# Fitting a nanobody to a DUF4258 protein

The target, a bacterial DUF4258 domain-containing protein, poses a problem of mixed chemistry. Greasy side chains from its helices and strands lie beside charged and polar ones, so a binder has to cover hydrocarbon without burying a charge that lacks a partner. All structures and binding effects described here are computed by a model, not measured.

Target sequence: MEGTKYFRDMLEERGINPSWVERAITTPEKVEDHDDGTRHFLRRIEEHENRWLRVVVNMRSQPNKAVTAFFDRRMRDKK

Starting nanobody: EVQLVESGGGLVQAGGSLRLSCVASGILNDDRALAWYRQPPGNERDWVATIFYNIELYADSVKGRFTVSRDNAKNTLYLQMNSLEPEDTATYYCWDRTRDIWGQGTLVTVSS

Numbering is sequential along each chain and follows no antibody scheme. The nanobody starts out binding mainly through CDR2. Its Thr50 hydrogen-bonds to the target's Glu22, Phe52 lies against Ile25 and Phe41, Ile55 against Phe7 and Ala66, and Leu57 against Val21 and Glu22. Its Tyr53 and Asn54 meet the target loop around Asn64. Framework Trp47 covers the target's Pro18, Ser19 and Glu22, while Trp95 and Arg97 of CDR3 reach Thr26.

## L57F/Y58K/R97V

The mutant modeled here is L57F/Y58K/R97V, and it appears to impair binding. No reliable pose emerges, so only the old contacts can guide us. Phe57 adds bulk against the target's Val21 and Glu22, Lys58 brings a positive charge near its Arg8, and Val97 cannot make arginine's hydrogen bonds to the backbone of Ile25 and Thr26. Any of these could contribute.

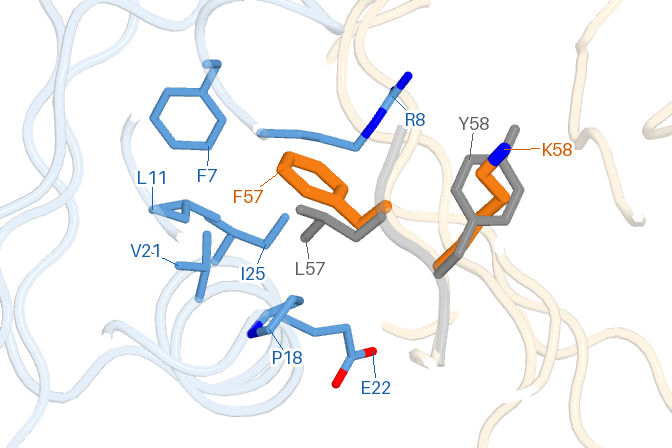
L57F and Y58K on the earlier pose near the target's Arg8, Val21 and Glu22, with old side chains gray, new ones orange and target residues blue. The close-ups each come from a single predicted structure, whose polar contacts are dashed; the text counts only contacts that most of the models share.

## A35R/E56I/R97L

It would seem that A35R/E56I/R97L leaves predicted affinity lower. The binder's Ala35, in CDR1, only grazes the target's Glu22, and Glu56 rests on Thr4. Arginine might pair with Glu22 but needs far more room than alanine, and Leu97 has no side-chain hydrogen-bond donor. The model cannot place this mutant with confidence.

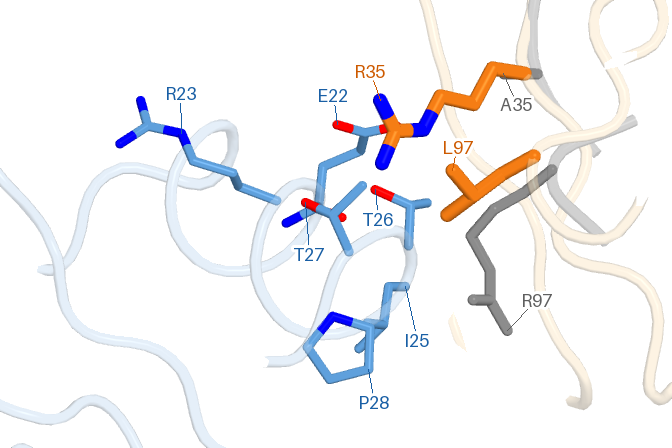
R97L and A35R on the earlier pose, by the target's Glu22, Ile25 and Thr26.

## E56P/L57I/R97V

If E56P/L57I/R97V is introduced, the computed verdict for binding is impairment, again with an uncertain pose. Proline constrains the CDR2 backbone near the target's Thr4, and isoleucine reshapes the contact with Val21. Every mutant so far loses the binder's Arg97, which suggests its hydrogen bonds matter, though it is never changed alone. The starting design stays.

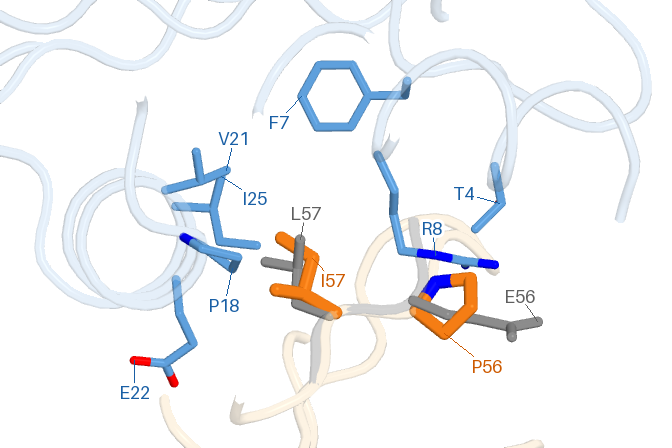
L57I and E56P on the earlier pose, near the target's Thr4, Val21 and Glu22.

## T50L/F52T/E56N

Modeling T50L/F52T/E56N points to weaker binding, and the placement is unreliable. Leu50 lacks the hydroxyl that bonds to the target's Glu22, Thr52 offers little surface to Ile25 and Phe41, and Asn56 removes a charge beside Thr4. Setting hydrocarbon against a carboxylate while shrinking a hydrophobic contact is plausibly costly.

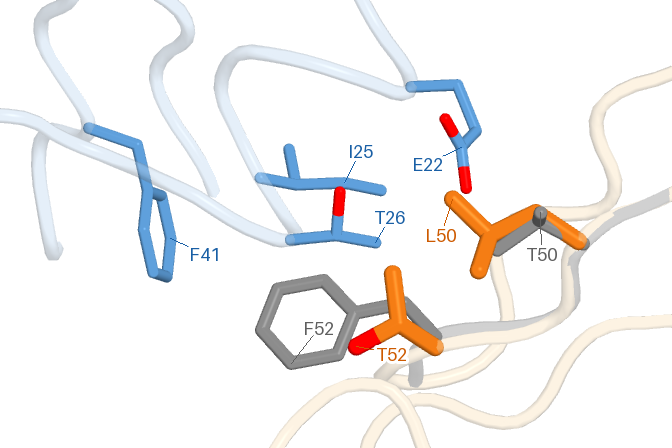
F52T and T50L on the earlier pose, facing the target's Glu22, Ile25 and Phe41.

## R32I/Y53I/Y58D

R32I/Y53I/Y58D would seem to leave predicted affinity higher. The binder's Tyr58 only brushes the target's Arg8 and Pro18, whereas Asp58 forms a salt bridge with Arg8. Ile53 trades tyrosine's packing on Met59 and Asn64 for packing on Phe41 and a backbone hydrogen bond to Asn64. Position 32 has no lasting contact either way.

The neighbors adjust too. The binder's Phe52 shifts from Phe41 to Thr26, Ile55 gains Val57 and Asp60 gains Pro18, while Asn54 loses backbone hydrogen bonds to Thr4 and Asn64. Charge pairing and a better hydrophobic fit may both help. All three changes are carried forward.

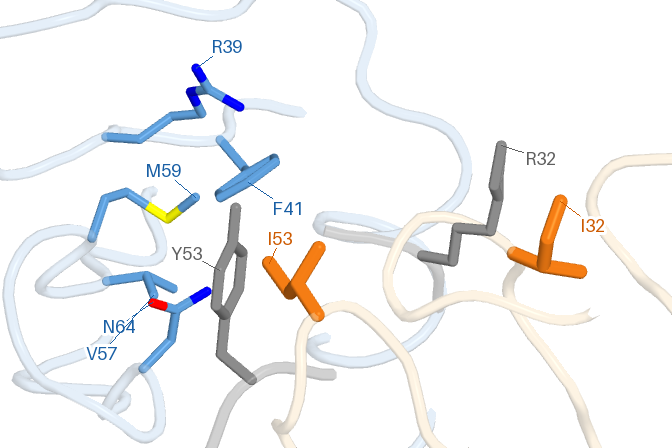
Y53I and R32I, shown with the target's Phe41, Met59 and Asn64.

## I53F/N54A/L57T

With I53F/N54A/L57T, the computed verdict is severe impairment, and no trustworthy pose remains. Phe53 puts a ring where isoleucine meets the target's Phe41, and Ala54 shortens a side chain resting on Pro63. Thr57 is smaller and more polar than the leucine that now spans Val21, Glu22 and Ile25, so it may cover that patch poorly.

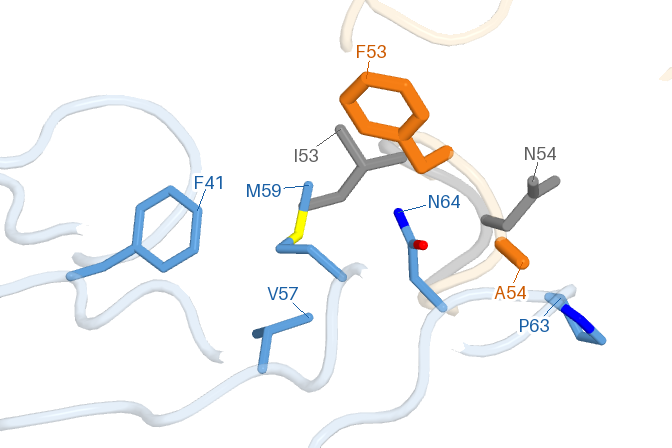
I53F and N54A on the earlier pose, beside the target's Phe41, Pro63 and Asn64.

## L28I/A33P/F52Y

The next mutant modeled, L28I/A33P/F52Y, appears to enhance binding. In CDR1, Pro33 presses against the target's Thr26, which alanine hardly reaches, and its ring may also stiffen the loop. Tyr52 keeps phenylalanine's contacts with Ile25 and Thr26, with no new hydrogen bond evident. Position 28 stays off the interface, and the binder's Arg97 loses some packing on Glu22. Pro33 makes the visible gain but is not tested alone, and all three changes join the best design so far.

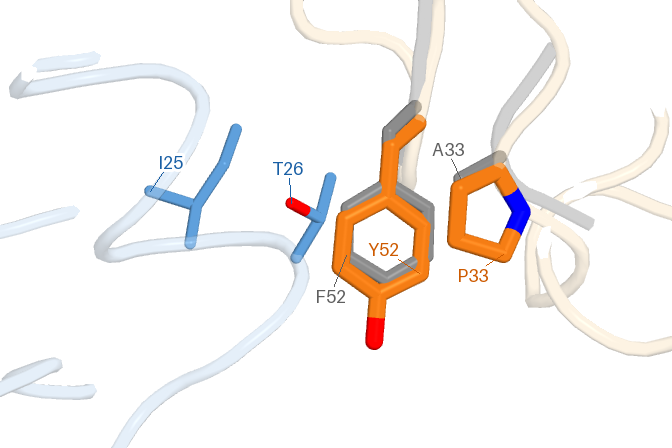
F52Y and A33P next to the target's Ile25 and Thr26.

## T50A/L57I

It would seem that T50A/L57I leaves predicted affinity far lower, with the pose in doubt. Ala50 gives up the hydrogen bond to the target's Glu22, and Ile57 moves a branch closer to the backbone beside Val21 and Ile25. As with T50L, losing the hydroxyl may leave Glu22 covered but short of a partner.

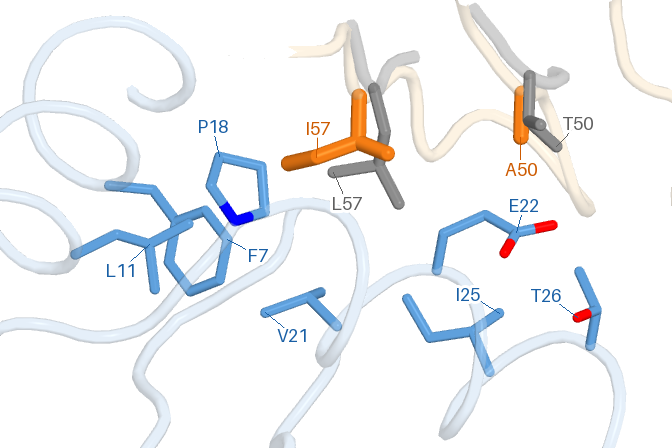
L57I and T50A near the target's Val21, Glu22 and Ile25.

## N54G/D100N

If N54G/D100N is introduced, the computed verdict is improvement. The contacts do not explain it: Gly54 only skims the target's Pro63 and Asn64, where asparagine rests on Pro63, and position 100 in CDR3 makes no persistent contact in either form. Glycine can adopt backbone angles that strain other residues, so it may ease the CDR2 turn. Both changes are kept.

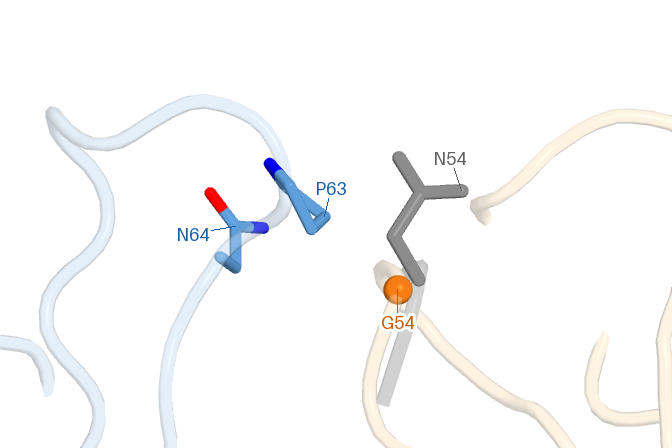
N54G beside the target's Pro63 and Asn64.

## Y52F/G54S/D58Y

Modeled together, Y52F/G54S/D58Y appear to impair binding greatly, and the complex cannot be placed reliably. Tyr58 lacks the charge that pairs with the target's Arg8, Ser54 restores a side chain near Pro63, and Phe52 drops a hydroxyl near Thr26. Even returning to starting residues, as at 52 and 58, can be part of a large predicted loss.

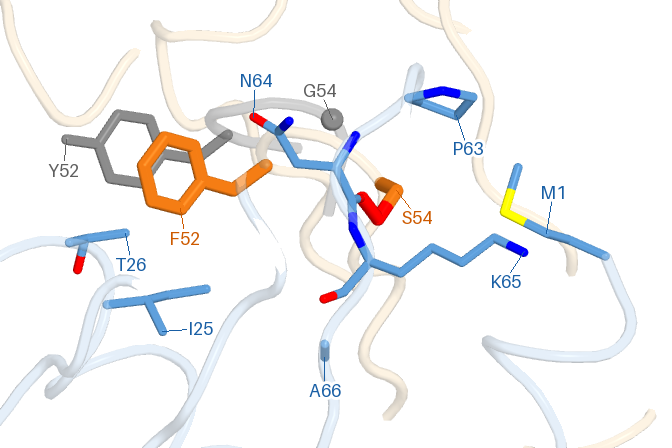
G54S and Y52F with the target's Ile25, Thr26, Pro63 and Asn64.

## P33L/T50K/Y52I

P33L/T50K/Y52I would seem to leave predicted affinity much lower, with no dependable pose. Leu33 and Ile52 replace the two binder rings that lie against the target's Thr26. Lys50 could in principle pair with Glu22, but it may be too long for the space threonine fills. An opposite charge helps only if it fits.

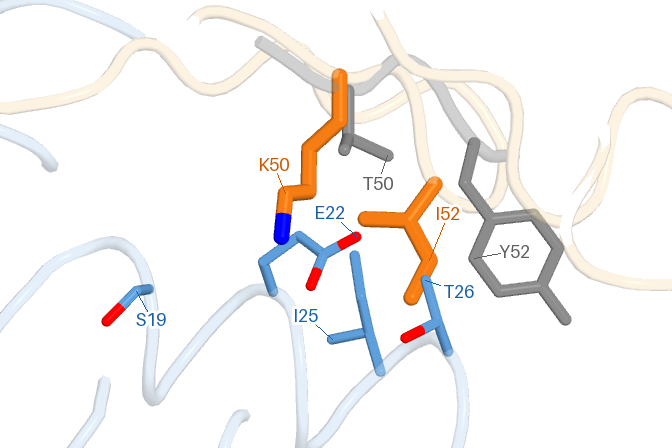
Y52I and T50K on the earlier pose, by the target's Glu22, Ile25 and Thr26.

## I53L/L57I/D58Y

For I53L/L57I/D58Y, the computed verdict is impairment. Leu53 keeps the contacts with the target's Phe41 and Asn64 and adds Met59, while Ile57 keeps leucine's contacts and adds Pro18. However, Tyr58 exchanges the Arg8 salt bridge for a glancing touch, and the binder's Ile55 loses Ile25 and Lys65. The extra packing seems not to repay those losses. Since a pose survives with Ile57 here, Ala50 becomes the likelier culprit in T50A/L57I.

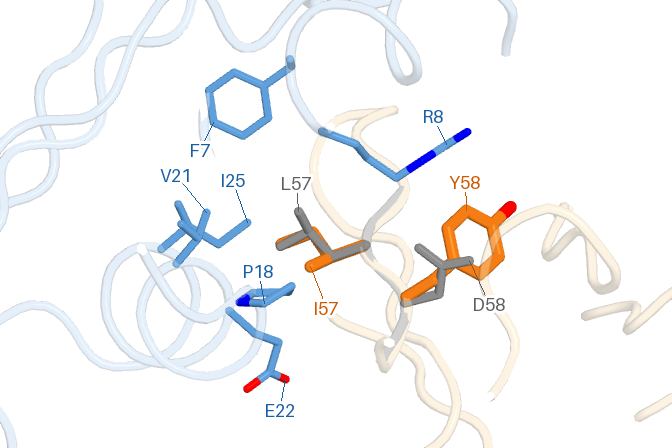
L57I and D58Y near the target's Arg8, Pro18, Val21 and Ile25.

## P33M/I53L/G54I

What is modeled in this case is P33M/I53L/G54I, and it appears to impair binding severely, leaving the pose unresolved. Flexible Met33 replaces the proline on the target's Thr26, and bulky Ile54 replaces the glycine beside Pro63. Leu53 can still reach Phe41, as the previous mutant shows, so suspicion falls more on the other two changes.

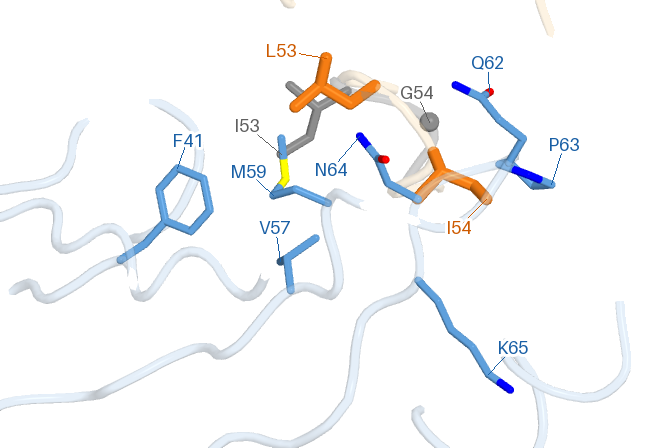
G54I and I53L on the earlier pose, by the target's Phe41, Pro63 and Asn64.

## Y52F/I53Y/D58Y

It would seem that Y52F/I53Y/D58Y, which restores three starting residues, leaves predicted affinity far lower. Phe52 moves from the target's Thr26 to Phe41 while keeping Ile25. Tyr53 leaves Phe41 and its backbone bond to Asn64, instead hydrogen-bonding to Arg39 and lying on Met59 and Asn64. Tyr58 touches Arg8 without a salt bridge, and the binder's Ile55 loses Ile25, Asn64 and Lys65. One new hydrogen bond apparently cannot offset these losses.

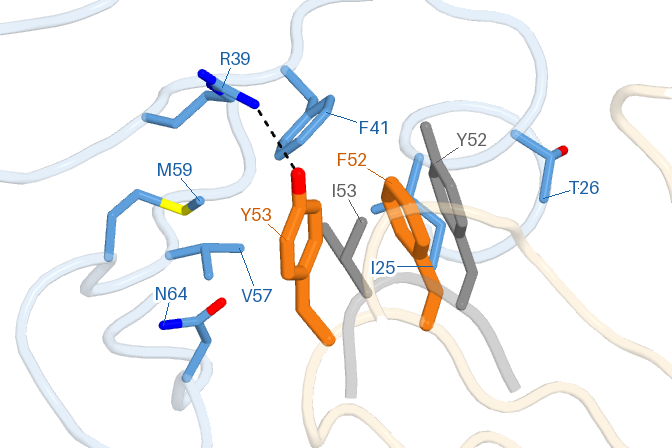
I53Y and Y52F among the target's Ile25, Arg39, Phe41 and Met59.

## I53V/I55E

If I53V/I55E is introduced, the computed verdict is severe impairment, and the nanobody adopts a different pose. Ile55 normally nestles among the target's Ile25, Val57, Asn64, Lys65 and Ala66. Glu55 instead forms a salt bridge with Lys65 and touches Val67, while Val53 leaves Phe41 and only grazes Tyr6, Arg14 and Val67. A carboxylate probably suits the largely nonpolar site of Ile55 poorly, although the smaller Val53 may share the blame.

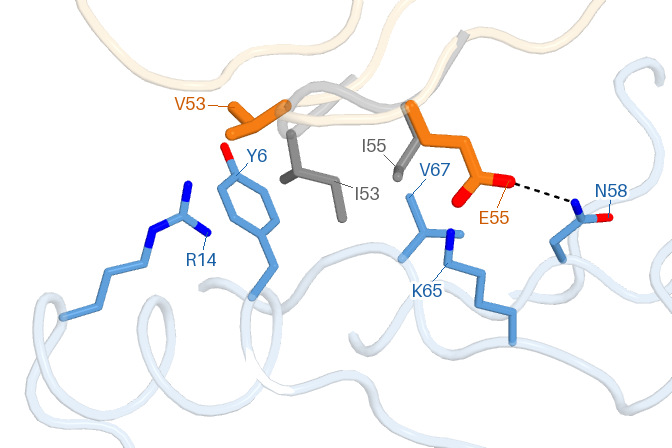
I55E and I53V with the old binder laid onto the new pose, near the target's Tyr6, Arg14, Lys65 and Val67.

## N29T/D31N

Modeling N29T/D31N appears to leave binding essentially unaffected. Neither CDR1 position has a consistent target contact before or after, which fits the result. The binder's Lys63 picks up a contact with the target's Arg8, to no evident benefit. These changes are not kept.

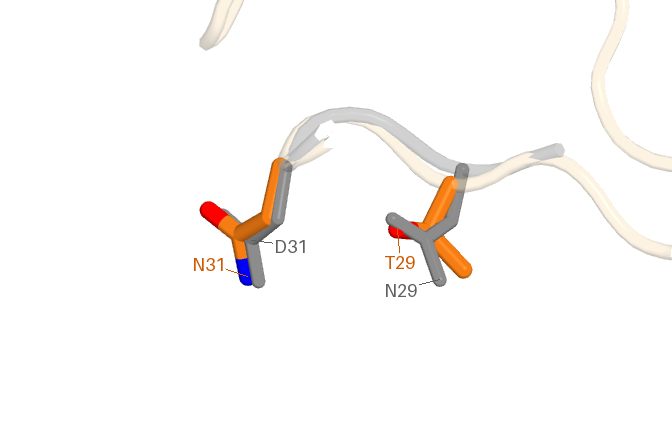
N29T and D31N, with no target residue near enough to draw.

## Y52F/I53L/D58Y

Y52F/I53L/D58Y would seem to leave predicted affinity much lower. Phe52 and Leu53 keep their predecessors' contacts, but Tyr58 merely rests on the target's Arg8, and the binder's Ile55 again loses Ile25, Asn64 and Lys65. The loss exceeds that of I53L/L57I/D58Y, hinting that Tyr52 matters, though the two mutants also differ at position 57.

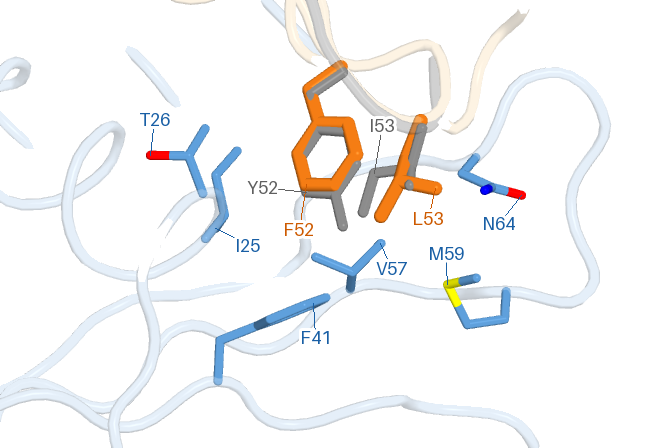
I53L and Y52F against the target's Ile25, Thr26, Phe41 and Asn64.

## The final design

The best design overall carries L28I/R32I/A33P/F52Y/Y53I/N54G/Y58D/D100N. It is predicted to bind far better than the start, with a confidently modeled interface.

Final nanobody: EVQLVESGGGLVQAGGSLRLSCVASGIINDDIPLAWYRQPPGNERDWVATIYIGIELDADSVKGRFTVSRDNAKNTLYLQMNSLEPEDTATYYCWDRTRNIWGQGTLVTVSS

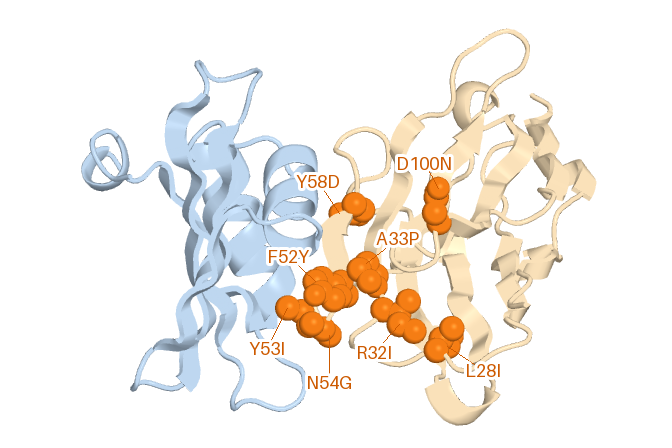
The whole final complex, with the target pale blue, the binder pale orange and side chains that differ from the start as orange spheres.

## What this target wants

The predictions favor a hydrophobic CDR2 flanked by well-placed polar partners. The binder's Ile53 meets the target's Phe41, Ile55 sits among Ile25, Val57 and Ala66, and Leu57 covers Val21 and Ile25. The rings of Pro33 and Tyr52 lie against Thr26, framework Trp47 covers Pro18, and glycine suits the turn at position 54.

For the target's Glu22, they favor a small hydroxyl donor at binder position 50 together with Arg97, which in the final model forms a salt bridge with it and hydrogen-bonds to Thr26. For the target's Arg8, they favor an acid at position 58. The binder's Lys63 adds a salt bridge to Glu12.

The predictions disfavor removing those polar partners, putting charge at position 55, or adding bulk at 53 and 54. Because every mutant combines changes, each of these preferences is an inference, and none has been measured.